Side-chain swaps in a minibinder against NUP35

The target is the RRM domain of human nucleoporin NUP35, a component of the nuclear pore complex. The site spans the face of its beta sheet and the adjoining loops, where exposed aromatic and other nonpolar side chains lie among charged ones.

Target sequence: HLDDSWVTVFGFPQASASYILLQFAQYGNILKHVMSNTGNWMHIRYQSKLQARKALSKDGRIFGESIMIGVKPCIDKSVME

Starting binder, 69 residues: MTKQEIKDYFKYLLKEKGVEVAESQINNIAPFGDYLAKVGGYSEEELKKELRKQARHFKKRADELANLN

Predicted starting complex, target first:
Amino acid sequence: HLDDSWVTVFGFPQASASYILLQFAQYGNILKHVMSNTGNWMHIRYQSKLQARKALSKDGRIFGESIMIGVKPCIDKSVME
Amino acid sequence: MTKQEIKDYFKYLLKEKGVEVAESQINNIAPFGDYLAKVGGYSEEELKKELRKQARHFKKRADELANLN
């Protein structure tokens, strides 16, 4: 069963991960985040579905100079445990 | 699909749409594509569908920038 307060943010280079996390903190109260092994995607748990929906609305946006960001609902059950 | 196949397909999609992007942007997408296949259980067709979606986002952004200039 998927938790719809979790999103997955992808497309950023490893070096920009902290910057991207800071940007996504603007869309809601981040309760938890999990960084991928390669550092090219992360999973974020917001306090509410509404905040997660706001983050999802940023799918396809460019952050900083040239970082194209994707946002999907989280599908990784082990992360959402 | 391998990470290289994902990159090659994504480059093909962008070329078909007439969109130029930095190689680094293409390289940032491929690891997530591999993750979707391995953890998300995405078939090759499902992964290609996601890549087509991302290519449309790049095209949309390129069109928006062209309209501003």
């Amino acid at each position: 069963h998927l938790d719809d307060s979790w999103v997955t943010v992808f497309g950023f280079p490893q070096a920009s991960a902290s910057y991207i996390l800071l940007q996504f903190a603007q869309y809601g109260n981040i309760l938890k985040h999990v960084m991928s092994n390669t550092g090219n995607w992360m999973h974020i748990r917001y306090q509410s579905k509404l905040q997660a929906r706001k983050a999802l609305s940023k799918d396809g946006r460019i952050f900083g100079e040239s970082i194209m960001i994707g946002v999907k609902p989280c599908i990784d059950k082990s992360v959402m445990e | 699909m391998t990470k290289q196949e994902i990159k090659d397909y994504f480059k093909y999609l962008l070329k078909e749409k007439g969109v130029e992007v930095a190689e680094s942007q293409i390289n940032n997408i491929a690891p997530f594509g591999d993750y979707l296949a391995k953890v998300g259980g995405y078939s090759e067709e499902e992964l290609k569908k996601e890549l087509r979606k991302q290519a449309r986002h790049f095209k949309k952004r390129a069109d928006e920038l062209a309209n501003l200039n």

None of these binders has been made or tested, so all structures and binding effects are predictions.

The binder's second helix lies across target F10 and W41, while its third helix reaches target D59, M68 and K72. Each candidate makes one swap in the best design so far.

1. F32L replaces a ring on the second helix that rests against target T8, F10, W41 and K72. Predicted binding is far weaker, and the swap is dropped. The binder no longer has a reliable modelled position, which suggests that leucine cannot stand in for a broad, flat ring on this aromatic patch.

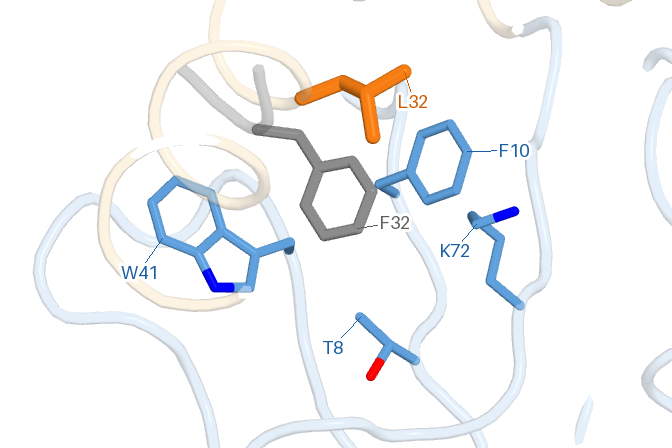
Close-up of F32L with target T8, F10, W41 and K72, showing the old side chain in gray, the new one in orange and target residues in blue. Here and below, any dashes link polar atoms that lie close in one sampled model; the text follows the consensus of the predictions, so the two can differ.

2. P31T changes the neighbouring proline, which touches target W41. Predicted binding is about the same, so proline stays. Threonine also reaches W41, and its compact, branched side chain probably covers similar ground.

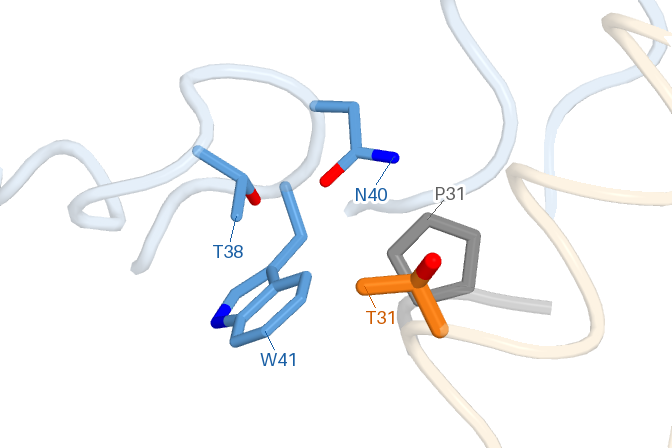
P31T is shown with target T38, N40 and W41.

3. Y35N shortens a second-helix residue that lies against target W41, H43 and D76 and hydrogen-bonds to H43 and D76. The candidate is predicted to bind far worse and is set aside. No dependable bound arrangement emerges. Asparagine can form hydrogen bonds, but it likely lacks the reach and ring surface needed here.

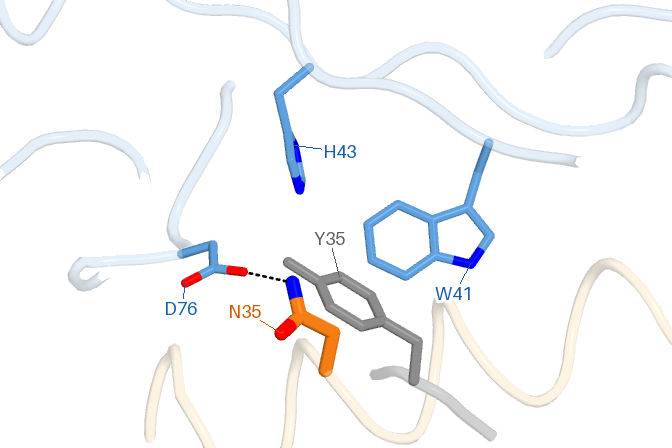
Y35N is shown with target W41, H43 and D76.

4. F32W enlarges the ring that meets target T8, F10, W41 and K72. There is little change in predicted binding, and phenylalanine remains. Of those partners, tryptophan keeps only F10. Taken with the leucine result, this suggests that an aromatic ring matters here but extra size adds nothing.

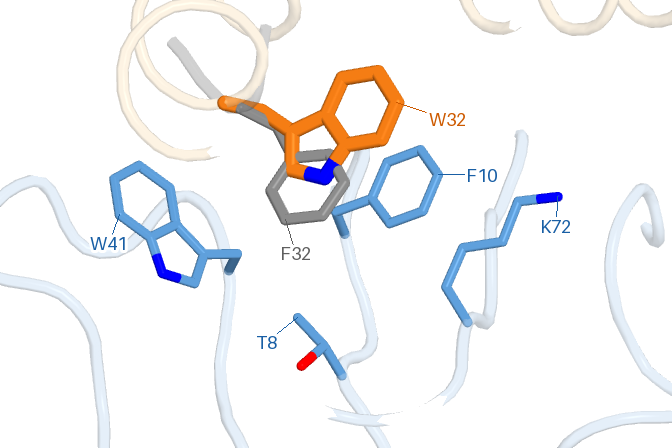
F32W is shown with target T8, F10, W41 and K72.

5. K53Q removes the charge from a third-helix lysine that forms a salt bridge with target D59. Predicted binding holds level, and the swap is not kept. Glutamine hydrogen-bonds to target K72 instead, perhaps offsetting the lost bridge, while binder Y42 gives up its own bond to that lysine.

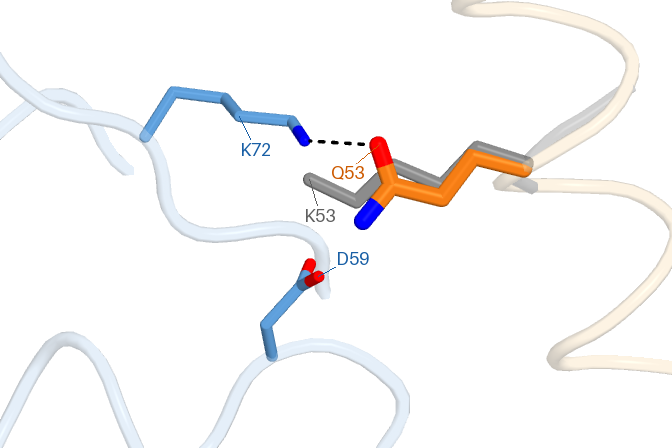
K53Q is shown with target D59 and K72.

6. F58Y adds a hydroxyl to the third-helix ring that sits against target M68. The candidate is predicted to bind about as well, so phenylalanine stays. Tyrosine preserves the M68 contact, and its hydroxyl apparently finds nothing useful to do.

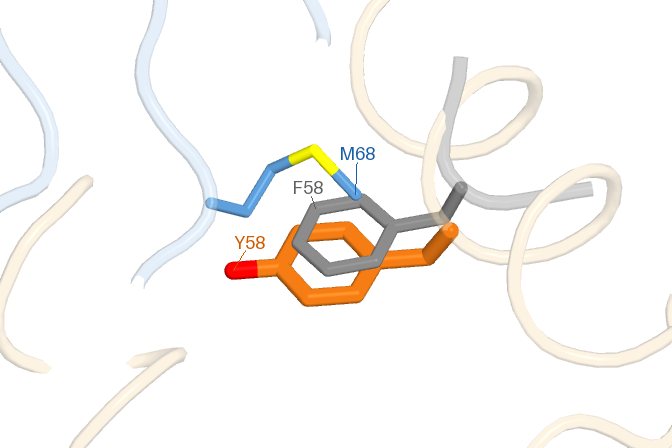
F58Y is shown with target M68.

7. A30V enlarges a second-helix residue that has no lasting contact with the target. The modelled interface improves, making this the best design so far. Valine does not engage the target either, although binder P31 now touches target T38 and some contacts elsewhere disappear. The benefit may come indirectly, through a shift in how the helix sits.

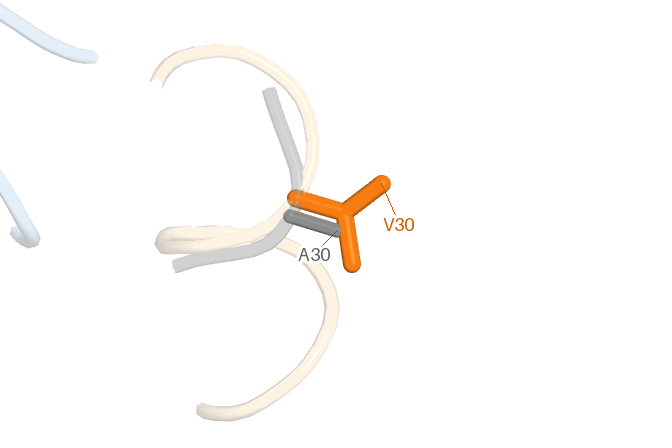
A30V is shown, with no target residue near enough to be drawn.

8. K3E, made with V30 in place, reverses a charge on the first helix, away from the interface. Predicted binding is essentially unchanged, and lysine is retained. Glutamate also lacks a steady partner on the target, so the charge here probably matters little.

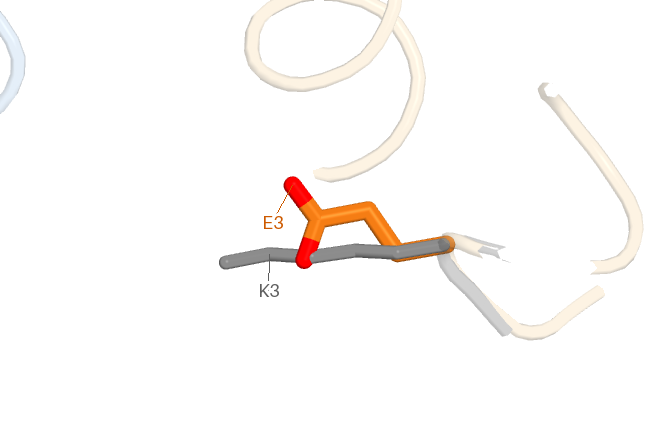
K3E is shown, with no target residue near enough to be drawn.

9. H57F puts a nonpolar ring where a third-helix histidine meets target D59, G60 and M68. The swap makes no real difference to predicted binding and is left out. Phenylalanine touches the same residues, suggesting that either ring can cover this surface.

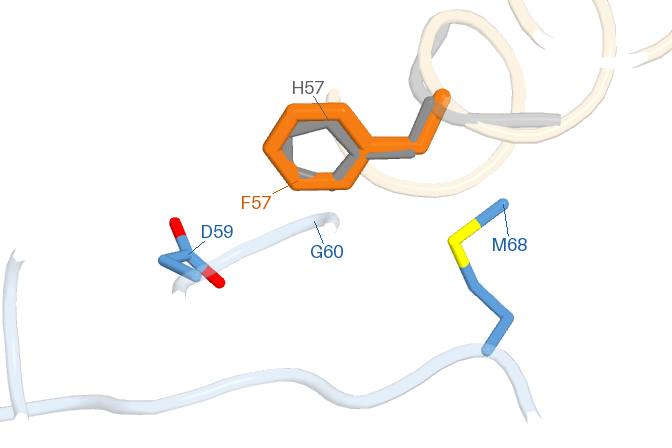
H57F is shown with target D59, G60 and M68.

10. P31S replaces the proline that now contacts target T38 and W41. This is predicted to impair binding, so proline stays. Serine only grazes target T38, N40 and W41, and binder Y35 loses its hydrogen bond to target H43. Since threonine is tolerated, the position seems to need more nonpolar bulk than serine offers.

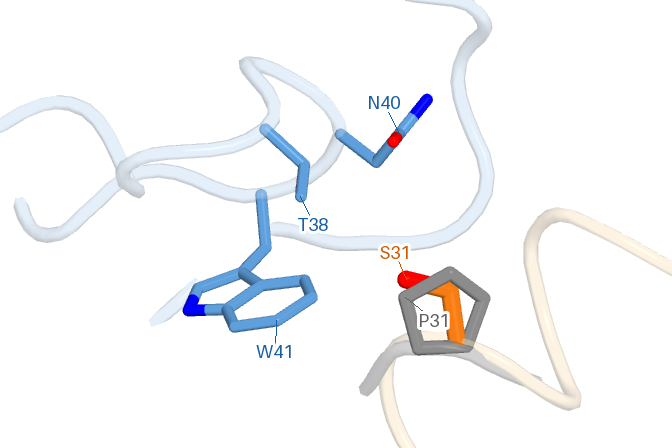
P31S is shown with target T38, N40 and W41.

11. Q25R lengthens and charges a second-helix side chain that hydrogen-bonds to the backbone of target S66. Predicted binding scarcely moves, and glutamine is kept. Arginine bonds to the same backbone, so it likely just trades one donor for another.

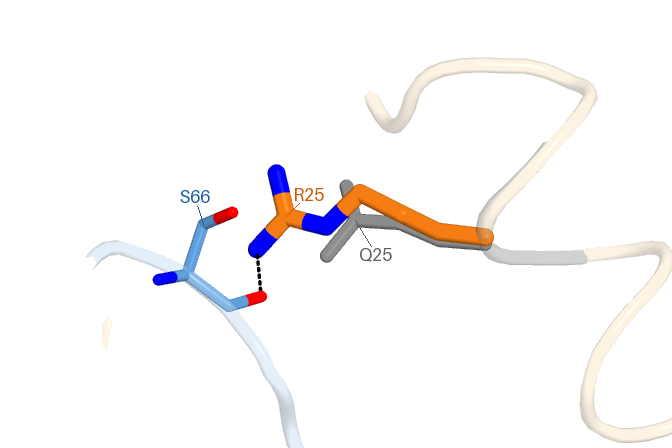
Q25R is shown with target S66.

12. N28L exchanges a polar second-helix residue, lying against the target loop at G11, F12 and P13, for a nonpolar one of similar size. Predicted binding is stronger, and L28 joins V30 in the best design so far. Leucine meets the same loop residues. Asparagine's initial hydrogen bond to the target G11 backbone is already absent after A30V, so a hydrocarbon side chain may fit here without the cost of burying an unpaired amide.

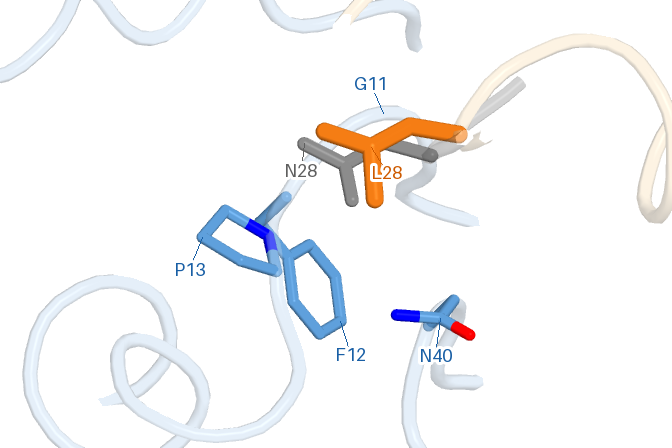
N28L is shown with target G11, F12, P13 and N40.

13. F58M substitutes a flexible chain for the ring beside target M68. The modelled interface deteriorates, and the swap is discarded. Methionine still reaches M68, but hydrogen bonds from binder Q25 to target S66 and from binder H57 to target D59 are lost, as is the contact of binder L28 with target G11. The rigid ring may help seat the binder as a whole.

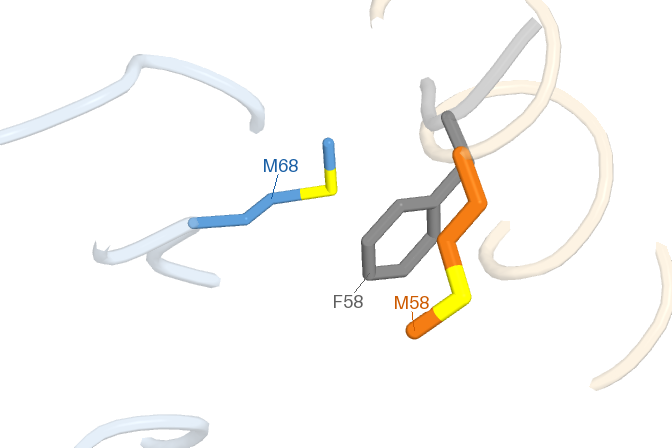
F58M is shown with target M68.

14. F58L places a branched aliphatic side chain at the same spot against target M68. The candidate is predicted to bind far worse, so F58 remains. Leucine keeps that contact but loses the same ones elsewhere as methionine. With tyrosine tolerated, an aromatic ring appears to be what counts, though the contacts do not explain why leucine costs so much.

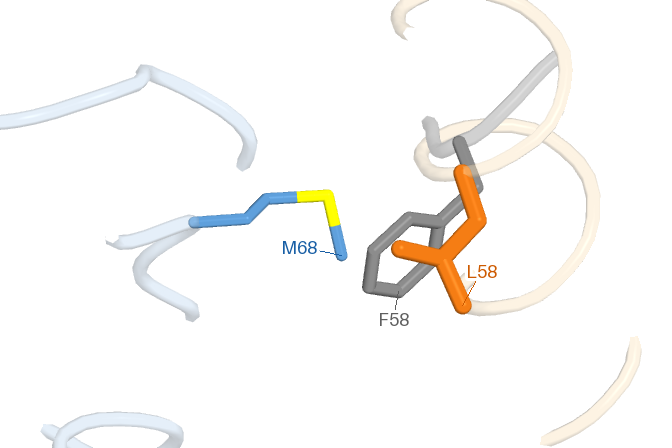
F58L is shown with target M68.

15. G33I adds a side chain at a second-helix position with no consistent target contact. The swap is predicted to improve binding and is carried forward with V30 and L28. Isoleucine gains no steady target partner, and the small contact shifts elsewhere offer no clear explanation. One possibility is that replacing flexible glycine steadies the helix carrying binder F32 and Y35.

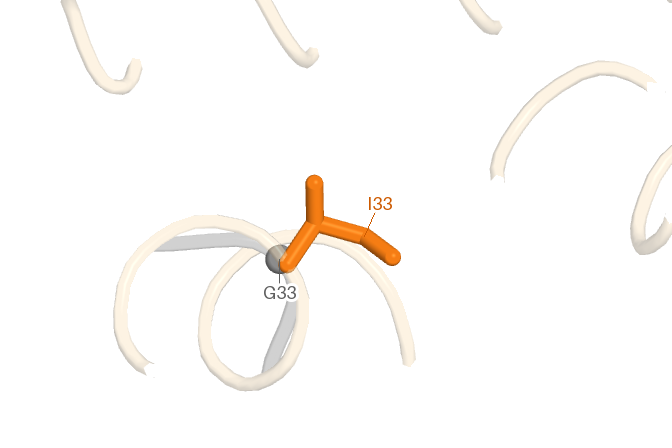
G33I is shown, with no target residue near enough to be drawn.

16. L28V trims the leucine that rests on target G11, F12 and P13. Predicted binding is slightly stronger, and valine is adopted. It touches target G11 and N40, while binder P31 picks up contact with target W41. A smaller residue that is still nonpolar may let this part of the helix settle a little better.

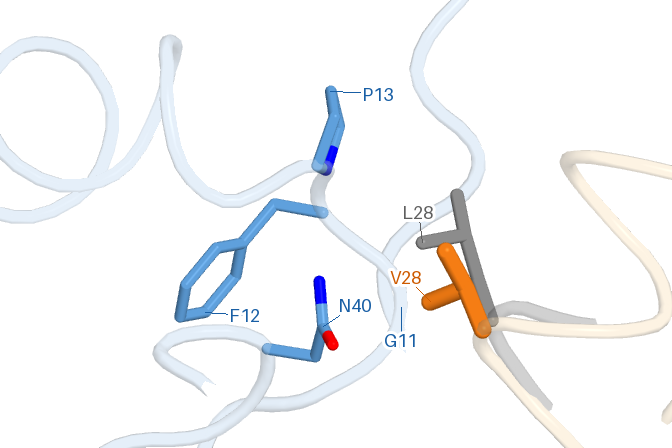
L28V is shown with target G11, F12, P13 and N40.

The last candidate is the best overall, differing from the start by N28V, A30V and G33I. It is predicted to bind far better than the starting design, and its interface is modelled with confidence.

Final sequence: MTKQEIKDYFKYLLKEKGVEVAESQINVIVPFIDYLAKVGGYSEEELKKELRKQARHFKKRADELANLN

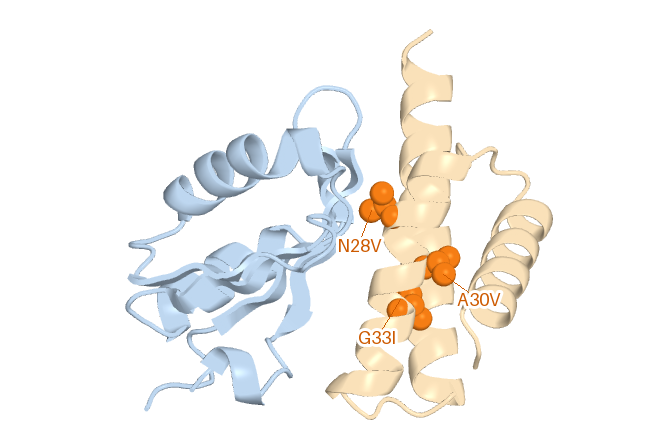
The whole final complex is shown with the target in pale blue, the binder in pale orange and the side chains that differ from the start as orange spheres.

For this target, the predictions favor a binder built around aromatic side chains: phenylalanine or tryptophan at 32 over target F10, tyrosine at 35 reaching target W41, H43 and D76, and phenylalanine or tyrosine at 58 against target M68. They also favor a modest nonpolar residue at 28 beside target G11, and proline or threonine at 31 beside target W41. Valine at 30 and isoleucine at 33 improve predicted binding without steady target contact, so positions just off the interface deserve attention too.

Around this core, binder E50 and K53 form salt bridges with target K72 and D59, respectively. The predictions leave some freedom at the edges, tolerating glutamine at 53, arginine at 25 and phenylalanine at 57. They argue against serine at 31 and, above all, against giving up the rings at 32, 35 and 58.